# An antibody Fv against a ParB family partition protein

The target was a ParB/RepB/Spo0J family partition protein from Gammaproteobacteria, possibly a single domain of it. The site comprised two helical stretches and the polar loop joining them.

Target sequence: MSEEEIAAAFFVSVQVVKQRLRLASVSPALLDIYADDGMSLDQLMAFAVNPDHERQQQVWQAVQRSHNKEPYYIRRLLTE

Starting Fv: VH: EVQLVESGGGLVQPGGSLRLSCAASGFTISKSIMSWVRQAPGKGLEWVATISPSDGNTYYLDSVKGRFTISRDSSKNTLYLQMNSLRAEDTAVYYCAPDPNTPGAYWGQGTLVTVSS VL: DIQMTQSPSSLSASVGDRVTITCKASQNIIPSVAWYQQKPGKAPKTLIYLANSLQTGVPSRFSGSGSGTDFTLTISSLQPEDFATYFCLQDLISPATFGQGTKVEIK

Structure prediction before any mutation:
């Protein structure tokens, strides 16, 4: 079933479906931080580009000590 | 074409103040991590201050913390460094620069600050 | 704070030589390391970001590598315009810190 077919079946946009499927790849530890308002949604979505949970947590710890916490930088650290 | 132009440097006595400006064209300062980096004559590069675009958080070199304030004015597309309580060791060329991950990642030409009796 | 120790502090080389400059971080870091070129009287120019990514407009003879604590800038065939001072920067952990610089001179 395509993303478009899922969106239609649940009466949501294809974009919402894509976001929710990507969040399945995010470490539960980071989801807990988001749930406690420890990061923005845009930051959380940036972690989804790399499903390696150990790498995600490593990048989160580094970013906490950084002057650059922007979603684009998180994505760059995860894909380079 | 991206251009960053620093201004406001000059000769000032210890304890004095200066305000540096960095005017940008072809580049939106408010959407980027922006930093001031300085270079004492004949010396290496030293990071001084950074401002974050999303939340406006600021970060400083310990030796300038409490004396320098980084800020920006989005309507003028300009970055600032307010320098108070200047010391001889603050003598340097001051550059403004986006983070190195920005496409085209150019620095301005620098503005000289001399702190001398 | 993370110290970046750059070596050598200077080197002499001829046009066509392969030049290697190293930078060592005082602790393991995710490789968010940039390399800059600076000519006398000029502002620095970004060459490499994220340890190994070539910045727009930079010739392909420049390359970067490294992970952990050890990072390298290589110039595969030195050109006359490459005689300059080179700096590394770690921009991951605040405060961002530069290496001391390496001056590349004509032999």
């Amino acid at each position: 079933m395509s993303e478009e077919e899922i969106a239609a079946a649940f009466f949501v946009s294809v974009q919402v479906v894509k976001q929710r499927l990507r969040l399945a790849s995010v470490s539960p530890a980071l989801l807990d931080i988001y749930a406690d308002d420890g990061m923005s949604l845009d930051q959380l979505m940036a972690f989804a580009v790399n499903p390696d949970h150990e790498r995600q947590q490593q990048v989160w710890q580094a970013v906490q000590r950084s002057h650059n916490k922007e979603p684009y930088y998180i994505r760059r650290l995860l894909t380079e | 074409e991206v251009q960053l132009v620093e201004s406001g440097g000059g000769l000032v006595q210890p304890g004095g103040s200066l305000r540096l400006s960095c005017a940008a064209s072809g580049f939106t300062i408010s959407k980027s991590i922006m930093s001031w980096v300085r270079q004492a004559p004949g010396k290496g590069l030293e990071w001084v201050a950074t401002i974050s675009p999303s939340d406006g958080n600021t970060y400083y070199l310990d030796s300038v913390k409490g004396r320098f304030t980084i800020s920006r004015d989005s309507s003028k597309n300009t970055l600032y460094l307010q320098m108070n309580s200047l010391r001889a060791e603050d003598t340097a060329v001051y550059y403004c620069a986006p983070d190195p991950n920005t496409p085209g990642a150019y620095w301005g030409q620098g503005t000289l600050v001399t702190v001398s009796s | 704070d993370i110290q970046m120790t750059q070596s050598p502090s200077s080197l002499s080389a001829s046009v066509g030589d392969r030049v290697t400059i190293t930078c060592k971080a005082s602790q393991n870091i995710i490789p968010s390391v940039a390399w800059y070129q600076q000519k006398p009287g000029k502002a620095p120019k970004t060459l490499i970001y994220l340890a190994n990514s070539l910045q727009t407009g930079v010739p392909s003879r420049f390359s970067g590598s490294g992970s952990g604590t050890d990072f390298t800038l290589t110039i595969s065939s030195l050109q006359p315009e490459d005689f300059a001072t080179y700096f590394c920067l770690q921009d991951l952990i605040s405060p961002a810190t530069f290496g001391q610089g390496t001056k590349v001179e004509i032999k």

All structures and changes in binding described here were computed from modelled interfaces, and none was measured. Numbering runs sequentially along each chain. Antibody residues are marked VH or VL, and unmarked residues are the target's.

## CDR-H2 and Glu70

The first mutant, VH S54M, replaced a serine that hydrogen-bonded to Glu70. Predicted binding was far weaker than for the starting Fv, which remained the template. No reliable pose emerged, but methionine has no hydroxyl to offer a carboxylate, so the missing bond was a plausible cause.

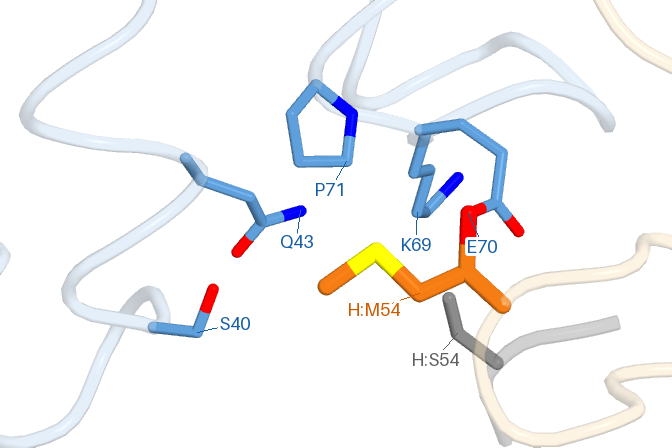
VH S54M near Lys69, Glu70 and Pro71, with the old side chain gray, the new one orange and target residues blue. Only one of the repeated predictions is pictured each time, with dashes for its possible hydrogen bonds; the description keeps to bonds found in a majority of the models.

VH S54K exchanged the same partner of Glu70 for a positively charged lysine. This mutant came out far behind in the prediction and could not be placed with confidence. Opposite charge was apparently not enough, perhaps because the position needed a short donor.

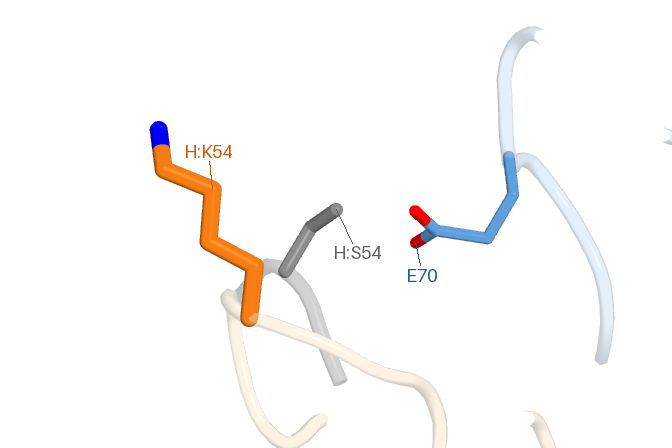
VH S54K laid onto the template's pose beside Glu70.

VH S52H with VH S54R replaced both serines that hydrogen-bonded to Glu70. The modelled interaction got much weaker, leaving no trustworthy contacts to inspect. Two larger side chains may have crowded the glutamate, although their effects could not be separated.

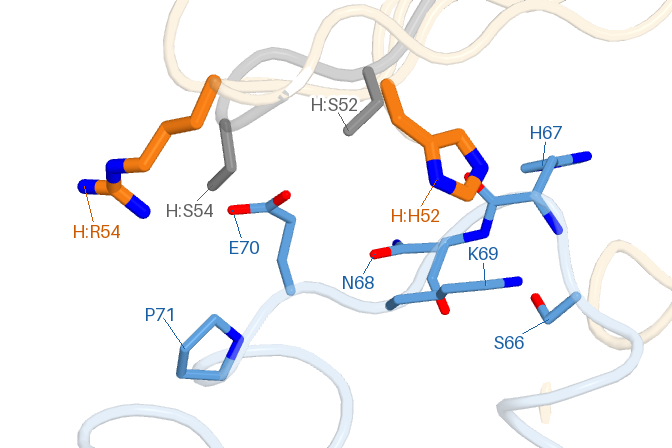
VH S52H and S54R on the template's pose, along the target stretch from Ser66 to Pro71.

## The helical face and its adjoining loop

VL Y49W altered a framework tyrosine that grazed Arg76, while the accompanying VL I93M altered a CDR-L3 residue resting against Ala62 and Arg65. Together they made predicted binding far weaker, and the pose was uncertain. Either the larger ring or the loss of isoleucine's compact, branched shape could have been responsible.

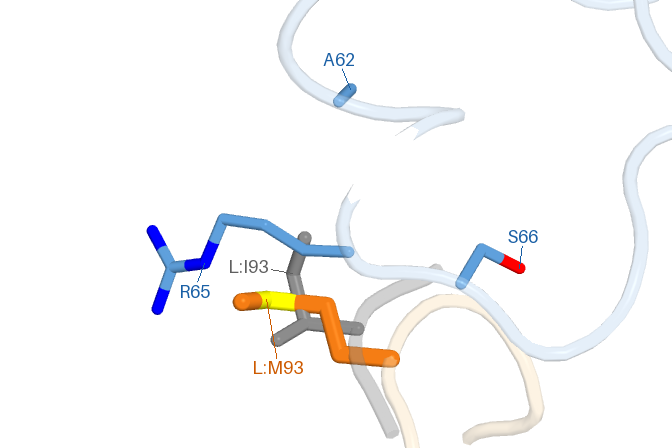
VL I93M beside Ala62, Arg65 and Ser66.

The next mutant combined VH Y59F, at a tyrosine lying against His67, with VH D99F, at a CDR-H3 aspartate hydrogen-bonded to Tyr72. It fell far behind the template in the prediction, with no dependable placement. Both edits removed polar groups, and this pair alone could not show which mattered.

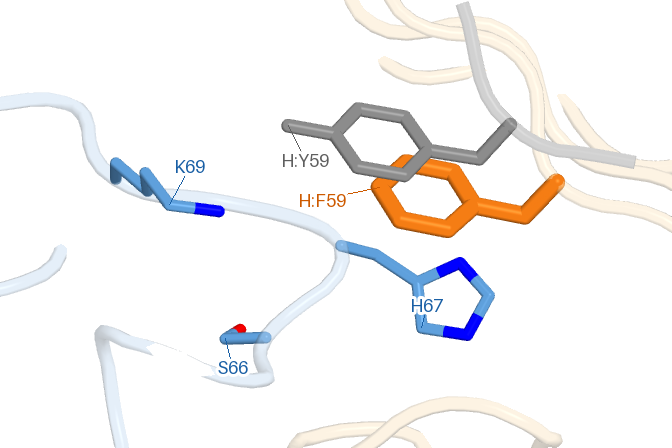
VH Y59F with Ser66, His67 and Lys69.

VH D99F was then made alone, again removing the carboxylate that bonded to Tyr72. Predicted binding was much weaker, so this edit was sufficient for a large loss. The geometry was unresolved, but a phenyl ring would probably both forfeit the hydrogen bond and demand extra room.

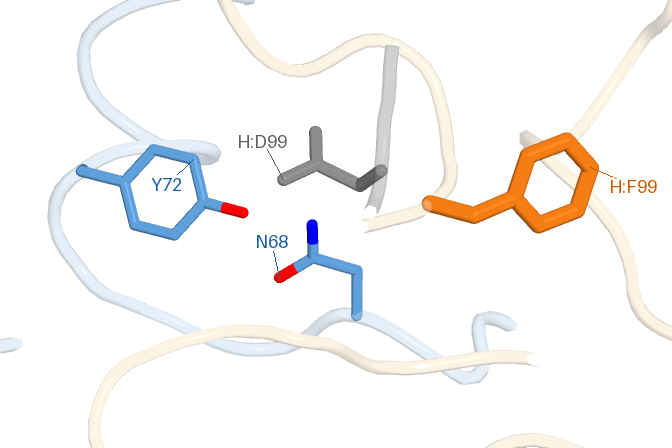
VH D99F superimposed on the template's pose near Asn68 and Tyr72.

VL S53Y was paired with VL D91S. The original serine only brushed Glu80, and the aspartate had a backbone hydrogen bond with Tyr73. The modelled interaction weakened sharply, and no convincing complex resulted. Since a backbone bond can survive a side-chain change, the old contacts did not readily explain the loss.

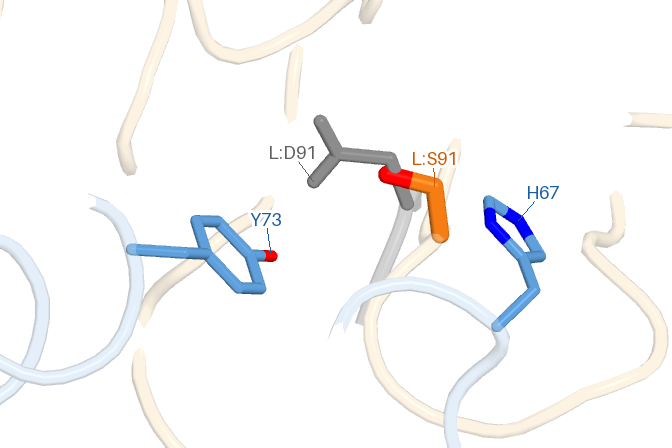
VL D91S near His67 and Tyr73.

VL L92F enlarged a leucine that nestled among Ala62, Tyr73 and Leu77 and made a backbone hydrogen bond with Ser66. In the prediction it came out far behind. With no secure pose to check, the likeliest reading was that a rigid ring fitted poorly into a hollow suited to leucine.

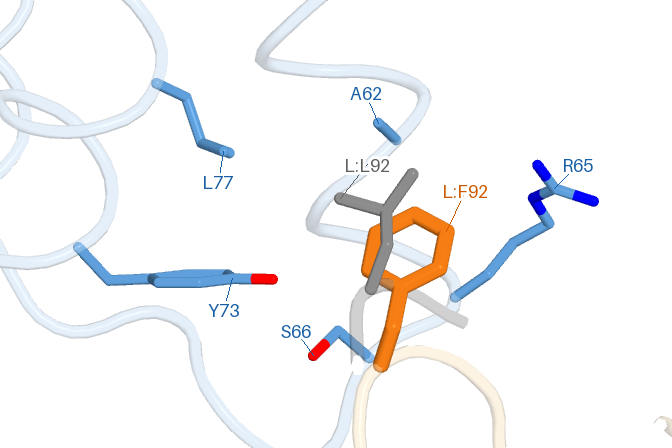
VL L92F among Ala62, Ser66, Tyr73 and Leu77.

VH Y59F and VL Y49F each removed a tyrosine hydroxyl, one from the ring against His67 and one from the ring skimming Arg76. Predicted binding dropped steeply, and the binding mode became uncertain. At least one hydroxyl may have mattered, though neither had shown a hydrogen bond to the target.

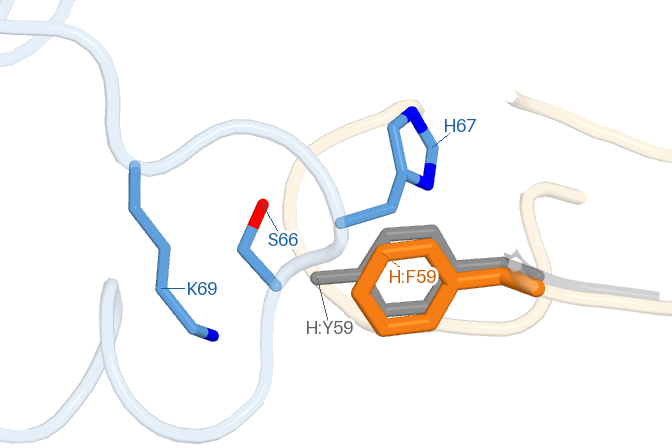
VH Y59F next to His67, with Ser66 and Lys69 also drawn.

## Around His67 and Tyr73

VL A96P put proline at a CDR-L3 position where alanine had scarcely reached His67. The modelled interaction got stronger, and this mutant became the template. VL Pro96 now packed against the histidine. Its ring probably filled a small gap and may also have steadied the antibody loop by restricting its backbone.

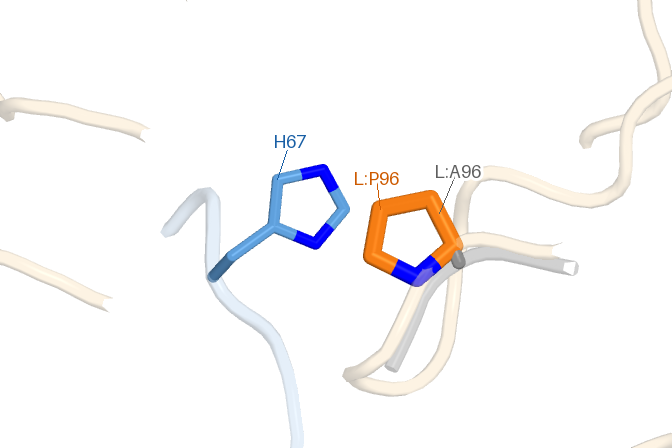
VL A96P beside His67.

On that template, VH T102N changed a threonine in marginal contact with Tyr72, and VL S32N changed a serine that both hydrogen-bonded to Tyr73 and lay against it. Binding was predicted to be far weaker, without a credible pose. Lengthening the closely engaged serine seemed the likelier cause, but neither edit was tested alone.

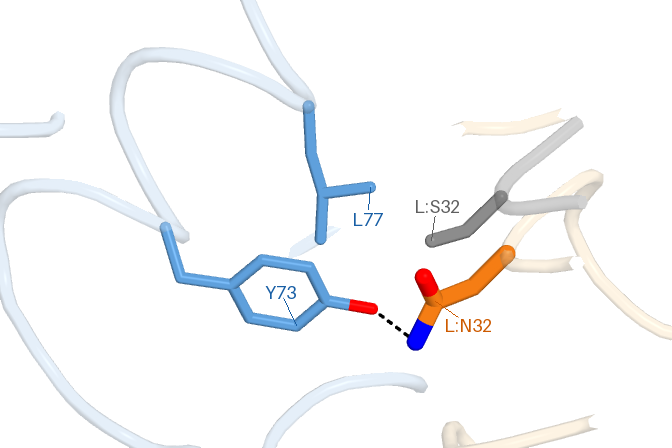
VL S32N near Tyr73 and Leu77.

VH Y59K replaced the ring against His67, and VL I93F replaced the isoleucine against Ala62 and Arg65. The pair came out behind in the prediction. VH Lys59 made only glancing contact with His67, while VL Phe93 kept both neighbours. Elsewhere, VH Ser52 lost its hydrogen bond to Glu70 and VL Leu92 no longer packed against Leu77. Poorer cover for the histidine, a nudge to CDR-L3, or both could have accounted for the decline.

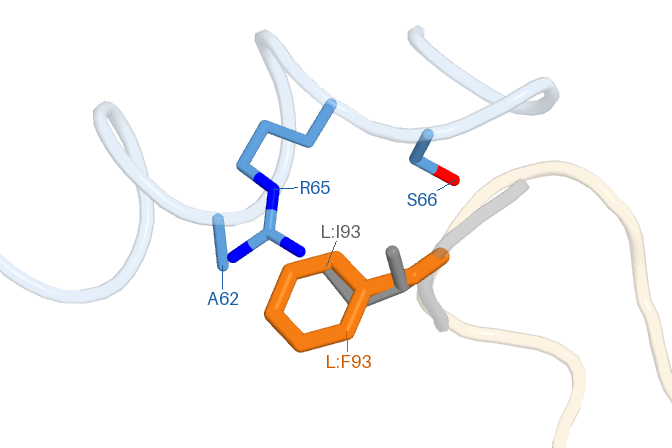
VL I93F with Ala62, Arg65 and Ser66.

VL P31I changed a CDR-L1 proline with no persistent target contact, and came with VL D91N, at the aspartate that had the backbone bond with Tyr73. Predicted binding was stronger, so both edits joined VL A96P in the template.

VL Ile31 packed against Arg76 and Glu80, whereas VL Asn91 only brushed Ser66 and Tyr73. The VH contacts shifted too. VH Trp47 now lay against His67, VH Thr50 hydrogen-bonded to it, and VH Asn101 bonded to Tyr72. In exchange, Glu70 lost its packing with VH Ile33 and VH Pro53 and its bond with VH Ser52. Arginine and glutamate have hydrocarbon stems that isoleucine can cover, which may have helped, but the gain could equally have come from removing a charge or reseating the Fv.

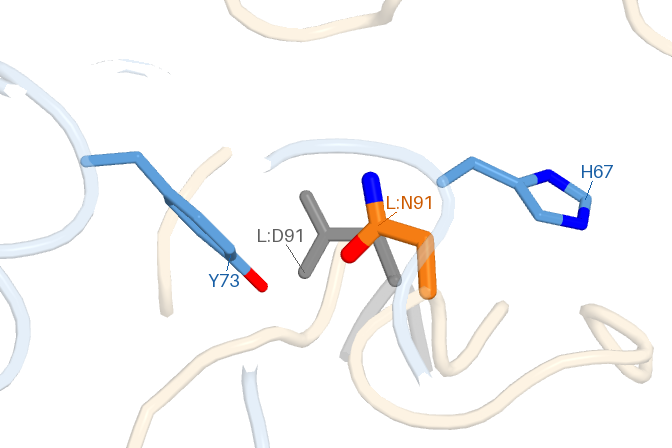
VL D91N with His67 and Tyr73.

## The rim and the hollow at Ala62

VH S52Y introduced a large ring where the template's serine now made only slight contact with His67. The modelled interaction became far weaker, and no pose could be trusted. As with the earlier mutant carrying histidine here, bulk was a reasonable suspect: a light contact need not mean spare room.

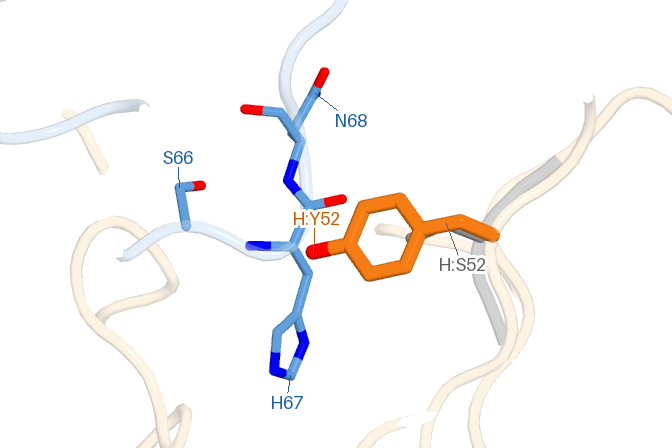
VH S52Y laid onto the template's pose beside Ser66, His67 and Asn68.

VL N28V swapped a CDR-L1 asparagine that grazed Gln58 for a nonpolar residue. Predicted binding was essentially unchanged, and the edit was not kept. Valine touched Gln58 just as lightly, suggesting that neither side chain contributed much.

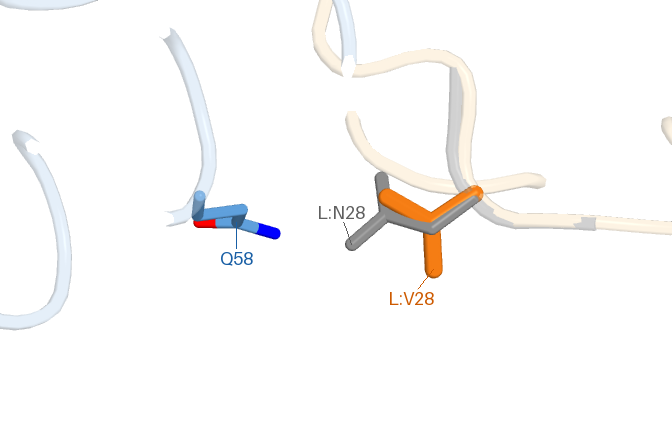
VL N28V near Gln58.

VH Y59T shortened the residue against His67, while VL L92N placed an amide where leucine had met Ala62, Tyr73 and Leu77 and made its backbone bond with Ser66. This mutant landed far behind in the prediction, with no well-defined pose. Stripping nonpolar surface from two contact patches was a likely reason, though each edit's share was unknown.

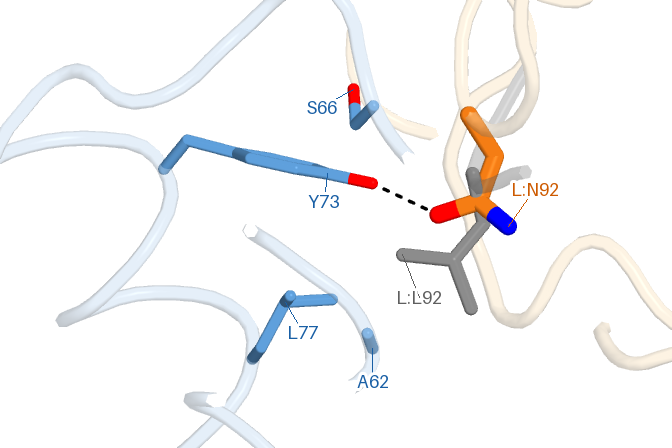
VL L92N among Ala62, Ser66, Tyr73 and Leu77.

## The whole interface

The best design carried VL P31I, D91N and A96P. Its predicted binding was far stronger than that of the starting Fv, and its interface was modelled with moderate confidence.

Final Fv: VH: EVQLVESGGGLVQPGGSLRLSCAASGFTISKSIMSWVRQAPGKGLEWVATISPSDGNTYYLDSVKGRFTISRDSSKNTLYLQMNSLRAEDTAVYYCAPDPNTPGAYWGQGTLVTVSS VL: DIQMTQSPSSLSASVGDRVTITCKASQNIIISVAWYQQKPGKAPKTLIYLANSLQTGVPSRFSGSGSGTDFTLTISSLQPEDFATYFCLQNLISPPTFGQGTKVEIK

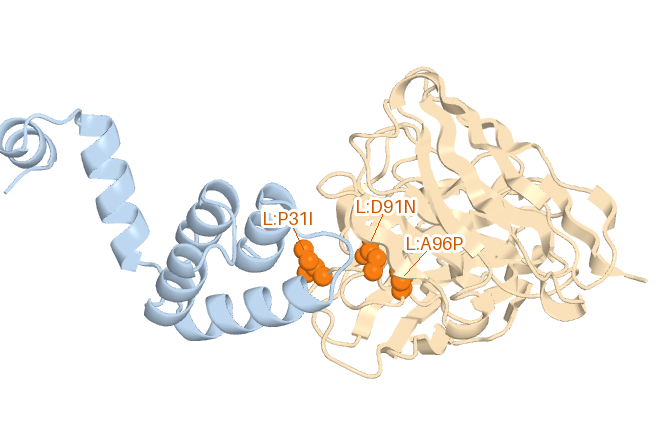
The final complex, with the target pale blue, the Fv pale orange and the side chains changed by VL P31I, D91N and A96P as orange spheres.

At the target's loop, the predictions favored a close enclosure of His67: rings at VH Trp47, VH Tyr59 and VL Pro96, with hydrogen bonds from the small, polar VH Thr50 and VL Ser94. Nearby, VH Ile33 covered Asn68 and the short hydroxyl side chain of VH Ser54 served Glu70.

On the helical face they favored branched aliphatic residues, with VL Leu92 among Ala62, Tyr73 and Leu77, supported by VL Ile30, VL Ile31, VL Leu50 and VL Ile93. Compact polar residues supplied hydrogen bonds: VH Asn101 to Tyr72, VL Ser32 to Tyr73, and VL Asn52 and VL Ser53 to Arg76. Backbone bonds tied CDR-L3 to Arg65 and Ser66. The evidence for VL Ile31 and VL Asn91 applied only to the pair.

The clearest things to avoid were long side chains at VH position 54, even positive ones, and the aromatic replacements tried at VH positions 52 and 99 and VL position 92. Every mutant lacking VH Tyr59 or VL Tyr49 also had weaker predicted binding, though always alongside another edit. Overall, the predictions favored preserving the snug packing already present and adding modest nonpolar surface where VL had made little contact.